Designing a minibinder against GMP synthase

The target is glutamine-hydrolysing GMP synthase from Lentibacter, an enzyme of guanine nucleotide synthesis. The sequence used may cover just one domain.

Target sequence: MAQKVVLIHHGESRHTDRAADQLERLGYEVLNRHLYAGDTLPMLDDDIAGTIVYGGKYCITDIPDMKFLQDEMQWLEACIGAGLPVLGLCQGAQMIAHSLGGEVGPLEGEPCEFGYYELETLDVDFMPAGLRVPQAHFHAFTLPEGAELLARSETFPHQAFRYGEKTYGFQFHPEVTDEMFKDWQAAPWSGEHDARVGVQSRHQQDAFAEETHRTVDPWFRDFITKLFGSAT

Starting binder, 83 residues: MSAEEARDEFRRRYRGGKKSFSEKELEKTSIRKEFKEAFAAALKAMEEELAEQGASKEDIRAARRALIHAYMELSEELSEALK

Backbone model:
């Protein structure tokens, strides 16, 4: 029986991300779902090995007004309750934090992160010290009760958490390749925020890109491997 | 910096979003959290009891699947009832 991992997206990308690629290398069937565009979720049958919820433009306060976000929350809650691997990325991490009783929203002054930022590692078994990661977010989340904080930064003290053994939330984007980040740099939405606190200059972004992607790639692929295991 | 210190620093700087949840919406979130936690506990207890009684892995998977499907159905009904 083929094991499946459901990837819930909130936008289009012309490139395969690191999570999807690594899951396929591990032997999983990747089920890409775009619920904002009318896709539906499969039944949570015993061939579902876990789920990843990606970032996007939606705010947590949109959930009461948007059926597809409500469906995603129900899915996340079912996967967490079933003890399956769950990873939330950016908006996805915010959704997990919210489901666990955390709060999500902007910090005072509305700083953001866009570019390549170094994290402070709180658990070296999770992430080596000094790792720089791709970032593109405008909201923060509180650490939910019962969650373990794994990484932070000066501006955004909650960057990675673990809840139980198999539920993770990352504010950052280790799944994004250099090609994908270049698409973000060229997108109109990113240019609209160029003056916002937390947007690195294009020169800084370009200077950090090669080393960031070179070091994040093996770490994140190893993380995915440890979280999901091989499809068998 | 400890996780507690990081949380305290965040709380001093946190501002809610432009749109906040009503008390009714926060209560719904709390109810759903309790429902999810009860489900996780029930699922674990069922799997442990069946394993202790010598059930096959195949039977345990079938029982697990049935309970997950019931949870999802009840979760949808709960969401409708809370509207």
């Amino acid at each position: 029986m083929a094991q499946k991992v459901v990837l819930i997206h909130h936008g289009e990308s012309r490139h395969t991300d690191r999570a999807a690629d690594q899951l396929e290398r591990l032997g999983y069937e990747v089920l890409n779902r775009h619920l904002y565009a009318g896709d539906t979720l499969p039944m949570l049958d015993d061939d579902i090995a876990g789920t990843i919820v990606y970032g996007g433009k939606y705010c947590i306060t949109d959930i009461p007004d948007m059926k597809f976000l409500q469906d995603e929350m129900q899915w996340l809650e079912a996967c967490i309750g079933a003890g399956l691997p769950v990873l939330g990325l950016c908006q996805g991490a915010q959704m997990i934090a919210h489901s666990l009783g955390g709060e999500v929203g902007p910090l005072e002054g509305e700083p953001c992160e866009f570019g390549y930022y170094e994290l402070e590692t709180l658990d070296v078994d999770f992430m080596p010290a000094g790792l720089r990661v791709p970032q593109a977010h405008f909201h923060a989340f509180t650490l939910p009760e019962g969650a373990e904080l794994l990484a932070r930064s000066e501006t955004f003290p909650h960057q990675a958490f673990r809840y139980g053994e198999k539920t993770y939330g990352f504010q950052f984007h280790p799944e994004v390749t250099d090609e994908m980040f270049k698409d973000w740099q060229a997108a109109p939405w990113s240019g609209e925020h160029d003056a916002r606190v937390g947007v690195q200059s294009r020169h800084q972004q370009d200077a950090f890109a090669e080393e960031t992607h070179r070091t994040v790639d093996p770490w994140f692929r190893d993380f995915i491997t440890k979280l999901f295991g091989s499809a068998t | 910096m400890s996780a507690e210190e990081a949380r305290d620093e965040f709380r001093r700087r946190y501002r809610g979003g432009k749109k906040s949840f009503s008390e009714k919406e926060l209560e719904k979130t709390s109810i759903r959290k309790e429902f999810k936690e009860a489900f996780a506990a029930a699922l674990k207890a069922m799997e442990e009891e069946l394993a202790e009684q010598g059930a096959s892995k195949e039977d345990i998977r079938a029982a697990r699947r049935a309970l997950i499907h019931a949870y999802m159905e009840l979760s949808e009904e709960l969401s409708e009832a809370l509207k």

All structures and binding outcomes here are computer predictions, with no experiment behind them.

The site includes the target's helical residues Q74 to A82 and H98 to L100, and its loop M43 to D46. The starting binder lays helices 2 and 3 against these, while helix 1 reaches target residues including L107, F141 and R152. Below, residues belong to the binder unless assigned to the target. Each trial is compared with the parent sequence, the best design up to that point.

What happens with L43Y+I68Y+M72F?

Result: Computed binding goes down sharply. In the parent sequence, these side chains cover target L44, A78 and A82 between them. Aromatic rings may be too bulky for that close fit, but the variant has no reliable pose to inspect.

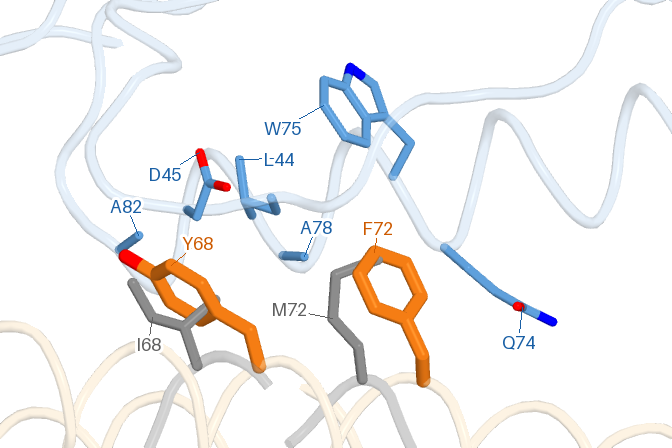
M72F and I68Y near target L44, A78 and A82, with old side chains gray, new ones orange and target residues blue. Here and below, any dashes link polar atoms that lie close in one sampled model; some don't hold up in repeat predictions, and the text doesn't count them.

How does Y14S+R15K+F39L fare?

Result: Computed binding goes far down. Y14, R15 and F39 originally touch target G105, E108 and G81, respectively. Smaller side chains may cover less surface, though the variant's placement is too uncertain to tell.

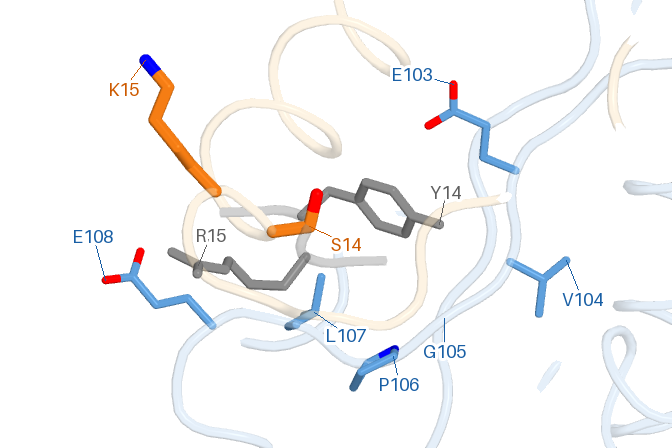
Y14S and R15K beside target E103 to E108.

What about A3W+F10Y+E25F?

Result: There is a steep drop in computed binding. A3 originally grazes target L149, E25 meets target P64, and F10 nestles among target residues including L107, A140 and F141. An added hydroxyl might fit poorly there, but no trustworthy pose emerges to distinguish the replacements.

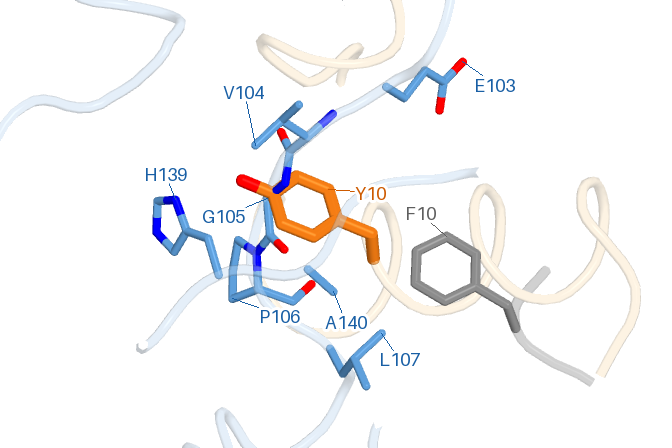
F10Y, laid onto the earlier pose, near target L107 and A140.

Where does Y14F+R64V+E76G lead?

Result: Computed binding goes down heavily, and the pose becomes uncertain. Y14 originally rests on target G105, and E76 skims target Q74. Valine cannot reproduce R64's hydrogen bond to the backbone of target A82, one plausible cost.

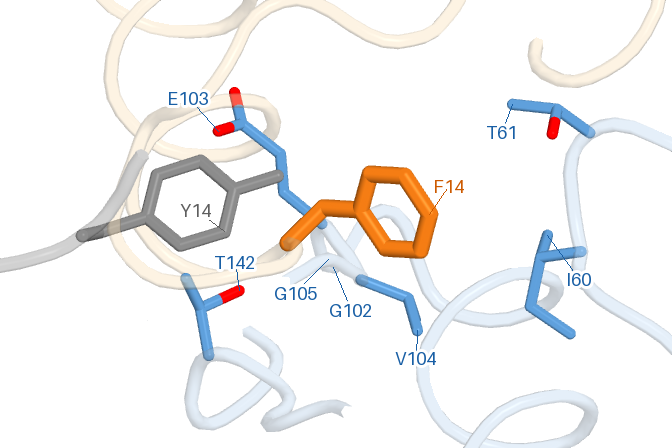
Y14F, laid onto the earlier pose, near target E103, V104 and G105.

What does E25K+K36M do?

Result: Computed binding goes up sharply, and both replacements enter the parent sequence. Loop position 25 touches target P64 before and after. On helix 2, K36 touches only target E77, whereas M36 also reaches target I80 and G81. Uncharged, flexible methionine plausibly suits this nonpolar patch, although neither replacement is tested alone. Elsewhere, K33 gains hydrogen bonds to the backbone of target L100 and E145, E37 gains one to target Y163, and K19 loses its salt bridge to target D65.

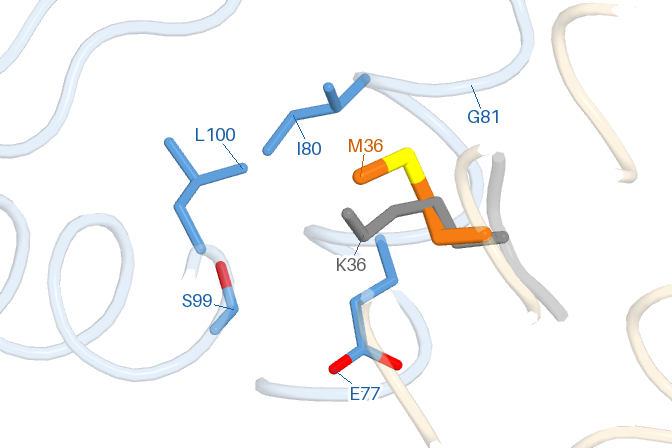
K36M beside target E77, I80 and G81.

What follows from R32F+A40Y+E76Q?

Result: Computed binding falls a long way, leaving no dependable pose. Phenylalanine cannot keep R32's salt bridge to target E77, and tyrosine may crowd the spot where A40 meets target G81. E76 has only a marginal contact to lose.

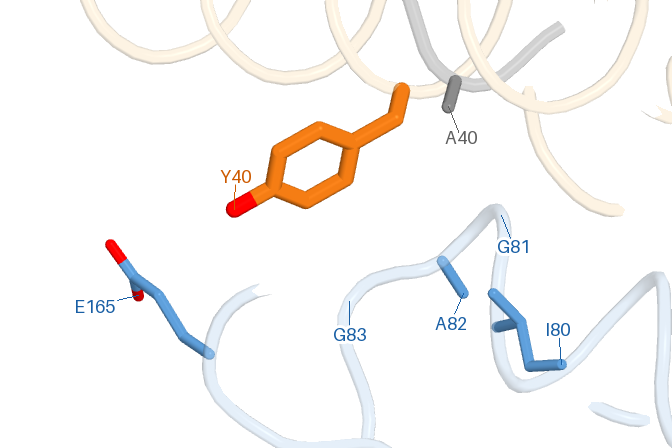
A40Y near target I80, G81 and A82.

And Y14L+I31V?

Result: Computed binding holds about level, and the parent sequence stays. Leucine gives up Y14's packing on target E103, V104 and G105, while position 31 makes no lasting contact either way. That helix 1 packing seems dispensable, though a new salt bridge from R61 to target D46 may compensate.

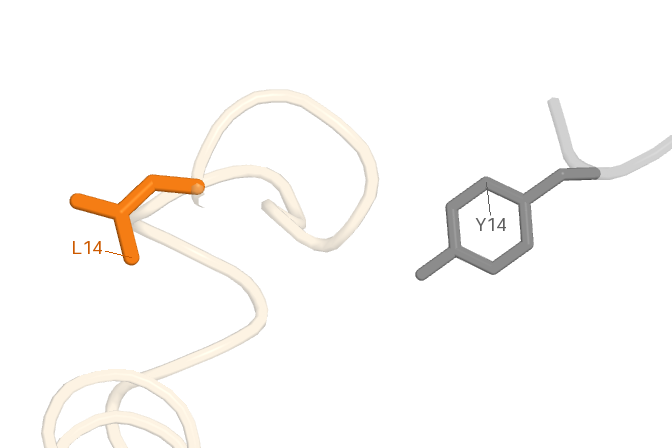
Y14L, with the old binder laid onto the new pose and no target residue close enough to draw.

What is the effect of R11Y+S20R+M72L?

Result: Computed binding is essentially unchanged, so none is kept. Positions 11 and 20 have little or no target contact. L72 retains target A78 but loses target L44, suggesting that a shorter hydrophobic side chain is tolerable here.

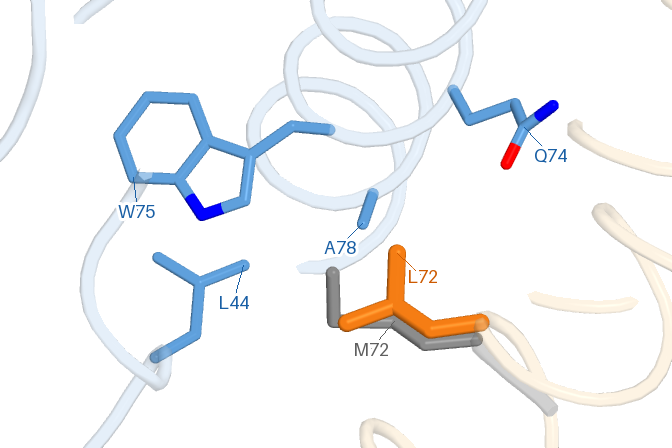
M72L near target L44, Q74 and A78.

How does Y14S+G17V+R64F turn out?

Result: Down goes computed binding, by a wide margin. The binder shifts, and neither S14 nor V17 holds the target. F64 lies against target D45, replacing arginine's hydrogen bond to the backbone of target A82. Since Y14L sheds the tyrosine's contacts harmlessly, R64F is a reasonable suspect, though unproven.

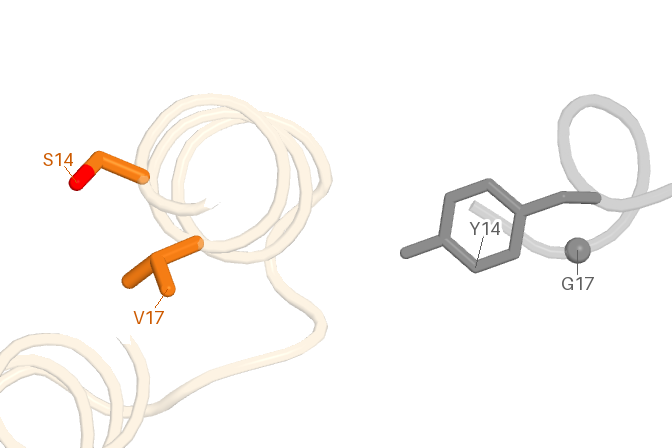
Y14S and G17V, with the old binder laid onto the new pose and no target residue nearby.

What comes of R13A+R15E+S30T?

Result: Computed binding goes up, and all three join the parent sequence. Alanine removes R13's hydrogen bonds to the backbone of target E154 and T155, while positions 15 and 30 have no persistent contact before or after. The pose shifts, and helix 1 also releases target R152, L107 and F141. These losses do not explain the gain.

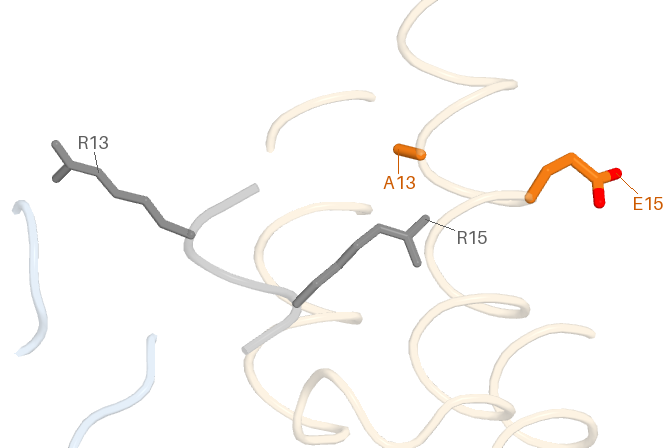
R13A and R15E, with the old binder laid onto the new pose and no target residue in range.

What about K33T+L43V+E76Y?

Result: Computed binding goes down steeply. K33's hydrogen bonds to the backbone of target L100 and E145 give way to one from threonine to the backbone of target S99. Valine loses L43's packing on target A82, and position 76 remains peripheral. Both shortened helix 2 side chains may lack the necessary reach.

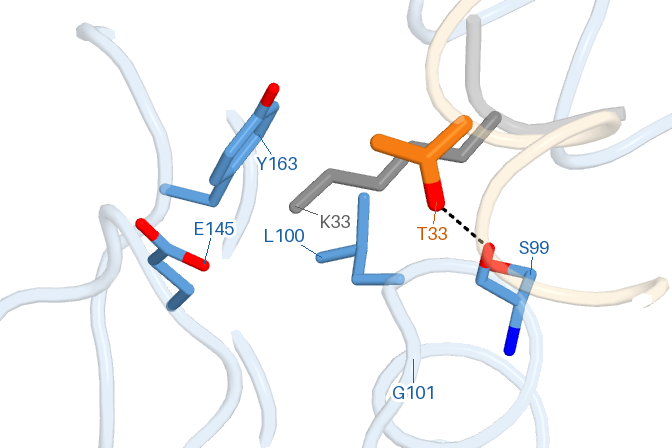
K33T near target S99, L100 and E145.

How does F10L+I31V+Q53E compare?

Result: Computed binding goes up, making this the parent sequence. None of these positions steadily touches the target, before or after. M72 picks up packing on target L44, so the benefit may be indirect, but its source is unclear.

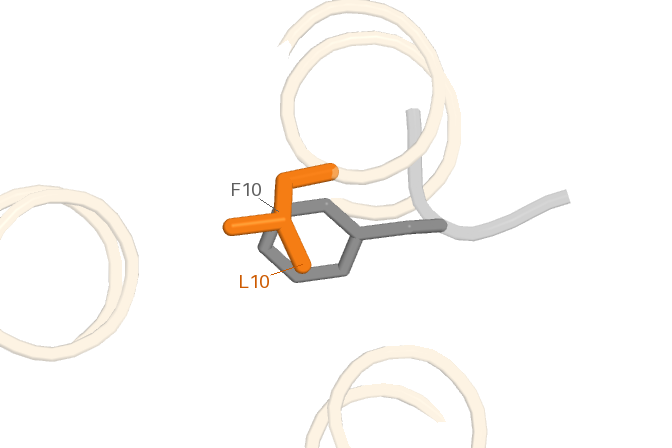
F10L, with no target residue close enough to draw.

What happens with R32Y+I68L+H69L?

Result: A large fall in computed binding follows. Y32 loses the salt bridge to target E77, L68 keeps target L44 but loses target A82, and L69 gives up the hydrogen bond to target D45. Removing partners from two acidic residues probably hurts, and isoleucine's shape may matter too.

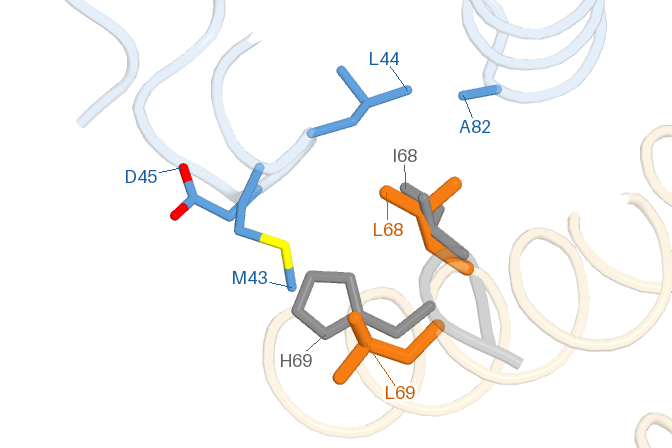
I68L and H69L beside target M43, L44, D45 and A82.

Where does F39M+R64H lead?

Result: Computed binding goes far down. F39 spans target G81 and A82, while methionine reaches only the glycine. Histidine, shorter than arginine, merely brushes target A82 and loses the backbone hydrogen bond. Either could loosen the hold on this end of the target helix.

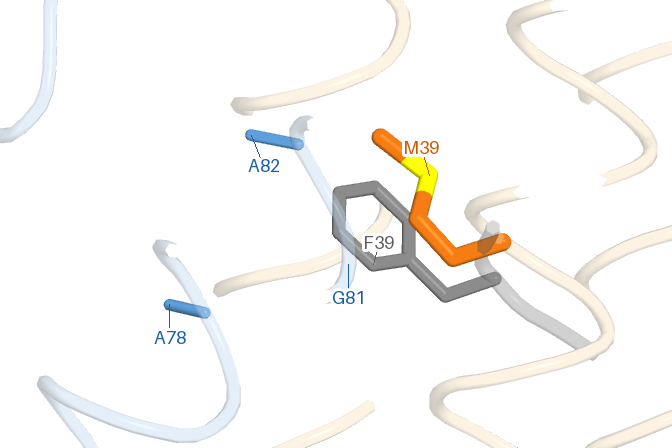
F39M near target A78, G81 and A82.

What does T30R+A40S+R61K do?

Result: Computed binding scarcely moves, and the parent sequence is retained. R30 adds a salt bridge to target E145. S40 keeps alanine's packing on target G81 and adds a hydrogen bond to its backbone, while K61 largely loses target D46. The new polar contacts may only repay that loss and the cost of displacing water.

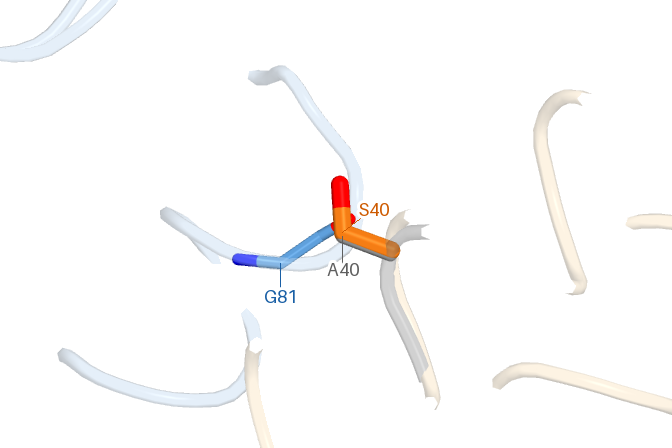
A40S beside target G81.

How does R65M+Y71R fare?

Result: Computed binding goes down sharply, and the binder cannot be placed reliably. Methionine cannot preserve R65's salt bridge to target D46, and arginine brings charge where Y71 rests on nonpolar target A78. Either mismatch could contribute.

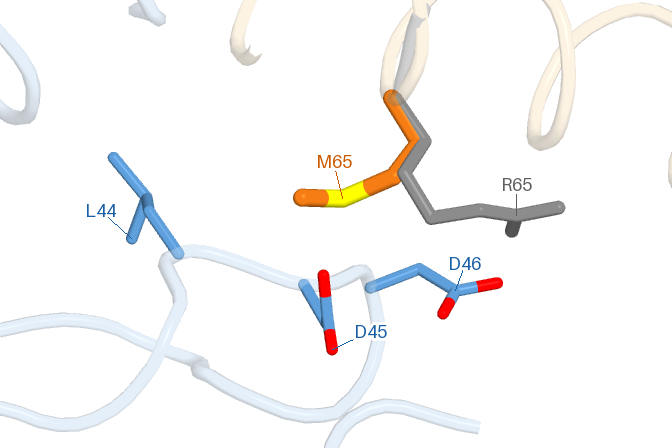
R65M, laid onto the earlier pose, near target L44, D45 and D46.

The best design carries F10L+R13A+R15E+E25K+S30T+I31V+K36M+Q53E. Its computed binding is far above the start, and its interface is predicted with confidence.

Final sequence: MSAEEARDELRRAYEGGKKSFSEKKLEKTTVRKEFMEAFAAALKAMEEELAEEGASKEDIRAARRALIHAYMELSEELSEALK

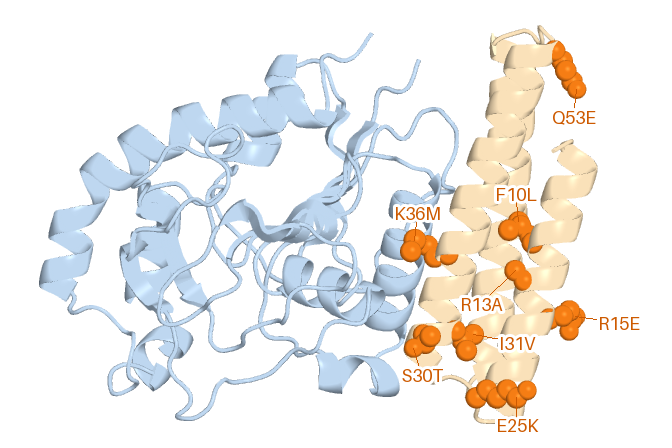
The final complex, with the target pale blue, the binder pale orange and side chains that differ from the start as orange spheres.

What, then, does this target want? The predictions favor an interface carried by helices 2 and 3, with helix 1 contacts dispensable. Its centre is nonpolar: M36, F39, A40 and L43 cover target I80 to A82, while I68, Y71 and M72 cover target L44, A78 and A82. Position 40 accepts small alanine or serine, and position 72 methionine or leucine.

Around that centre, they favor arginines at 32 and 65 for target E77 and D46, long hydrogen bond donors K33 and R64 for the backbone of target L100 and A82, and polar H69 and E37 for target D45 and Y163. They argue against adding aromatic bulk at the centre, trimming F39 or L43, and removing the surrounding polar partners. Because replacements come in groups, each single-position preference remains an inference.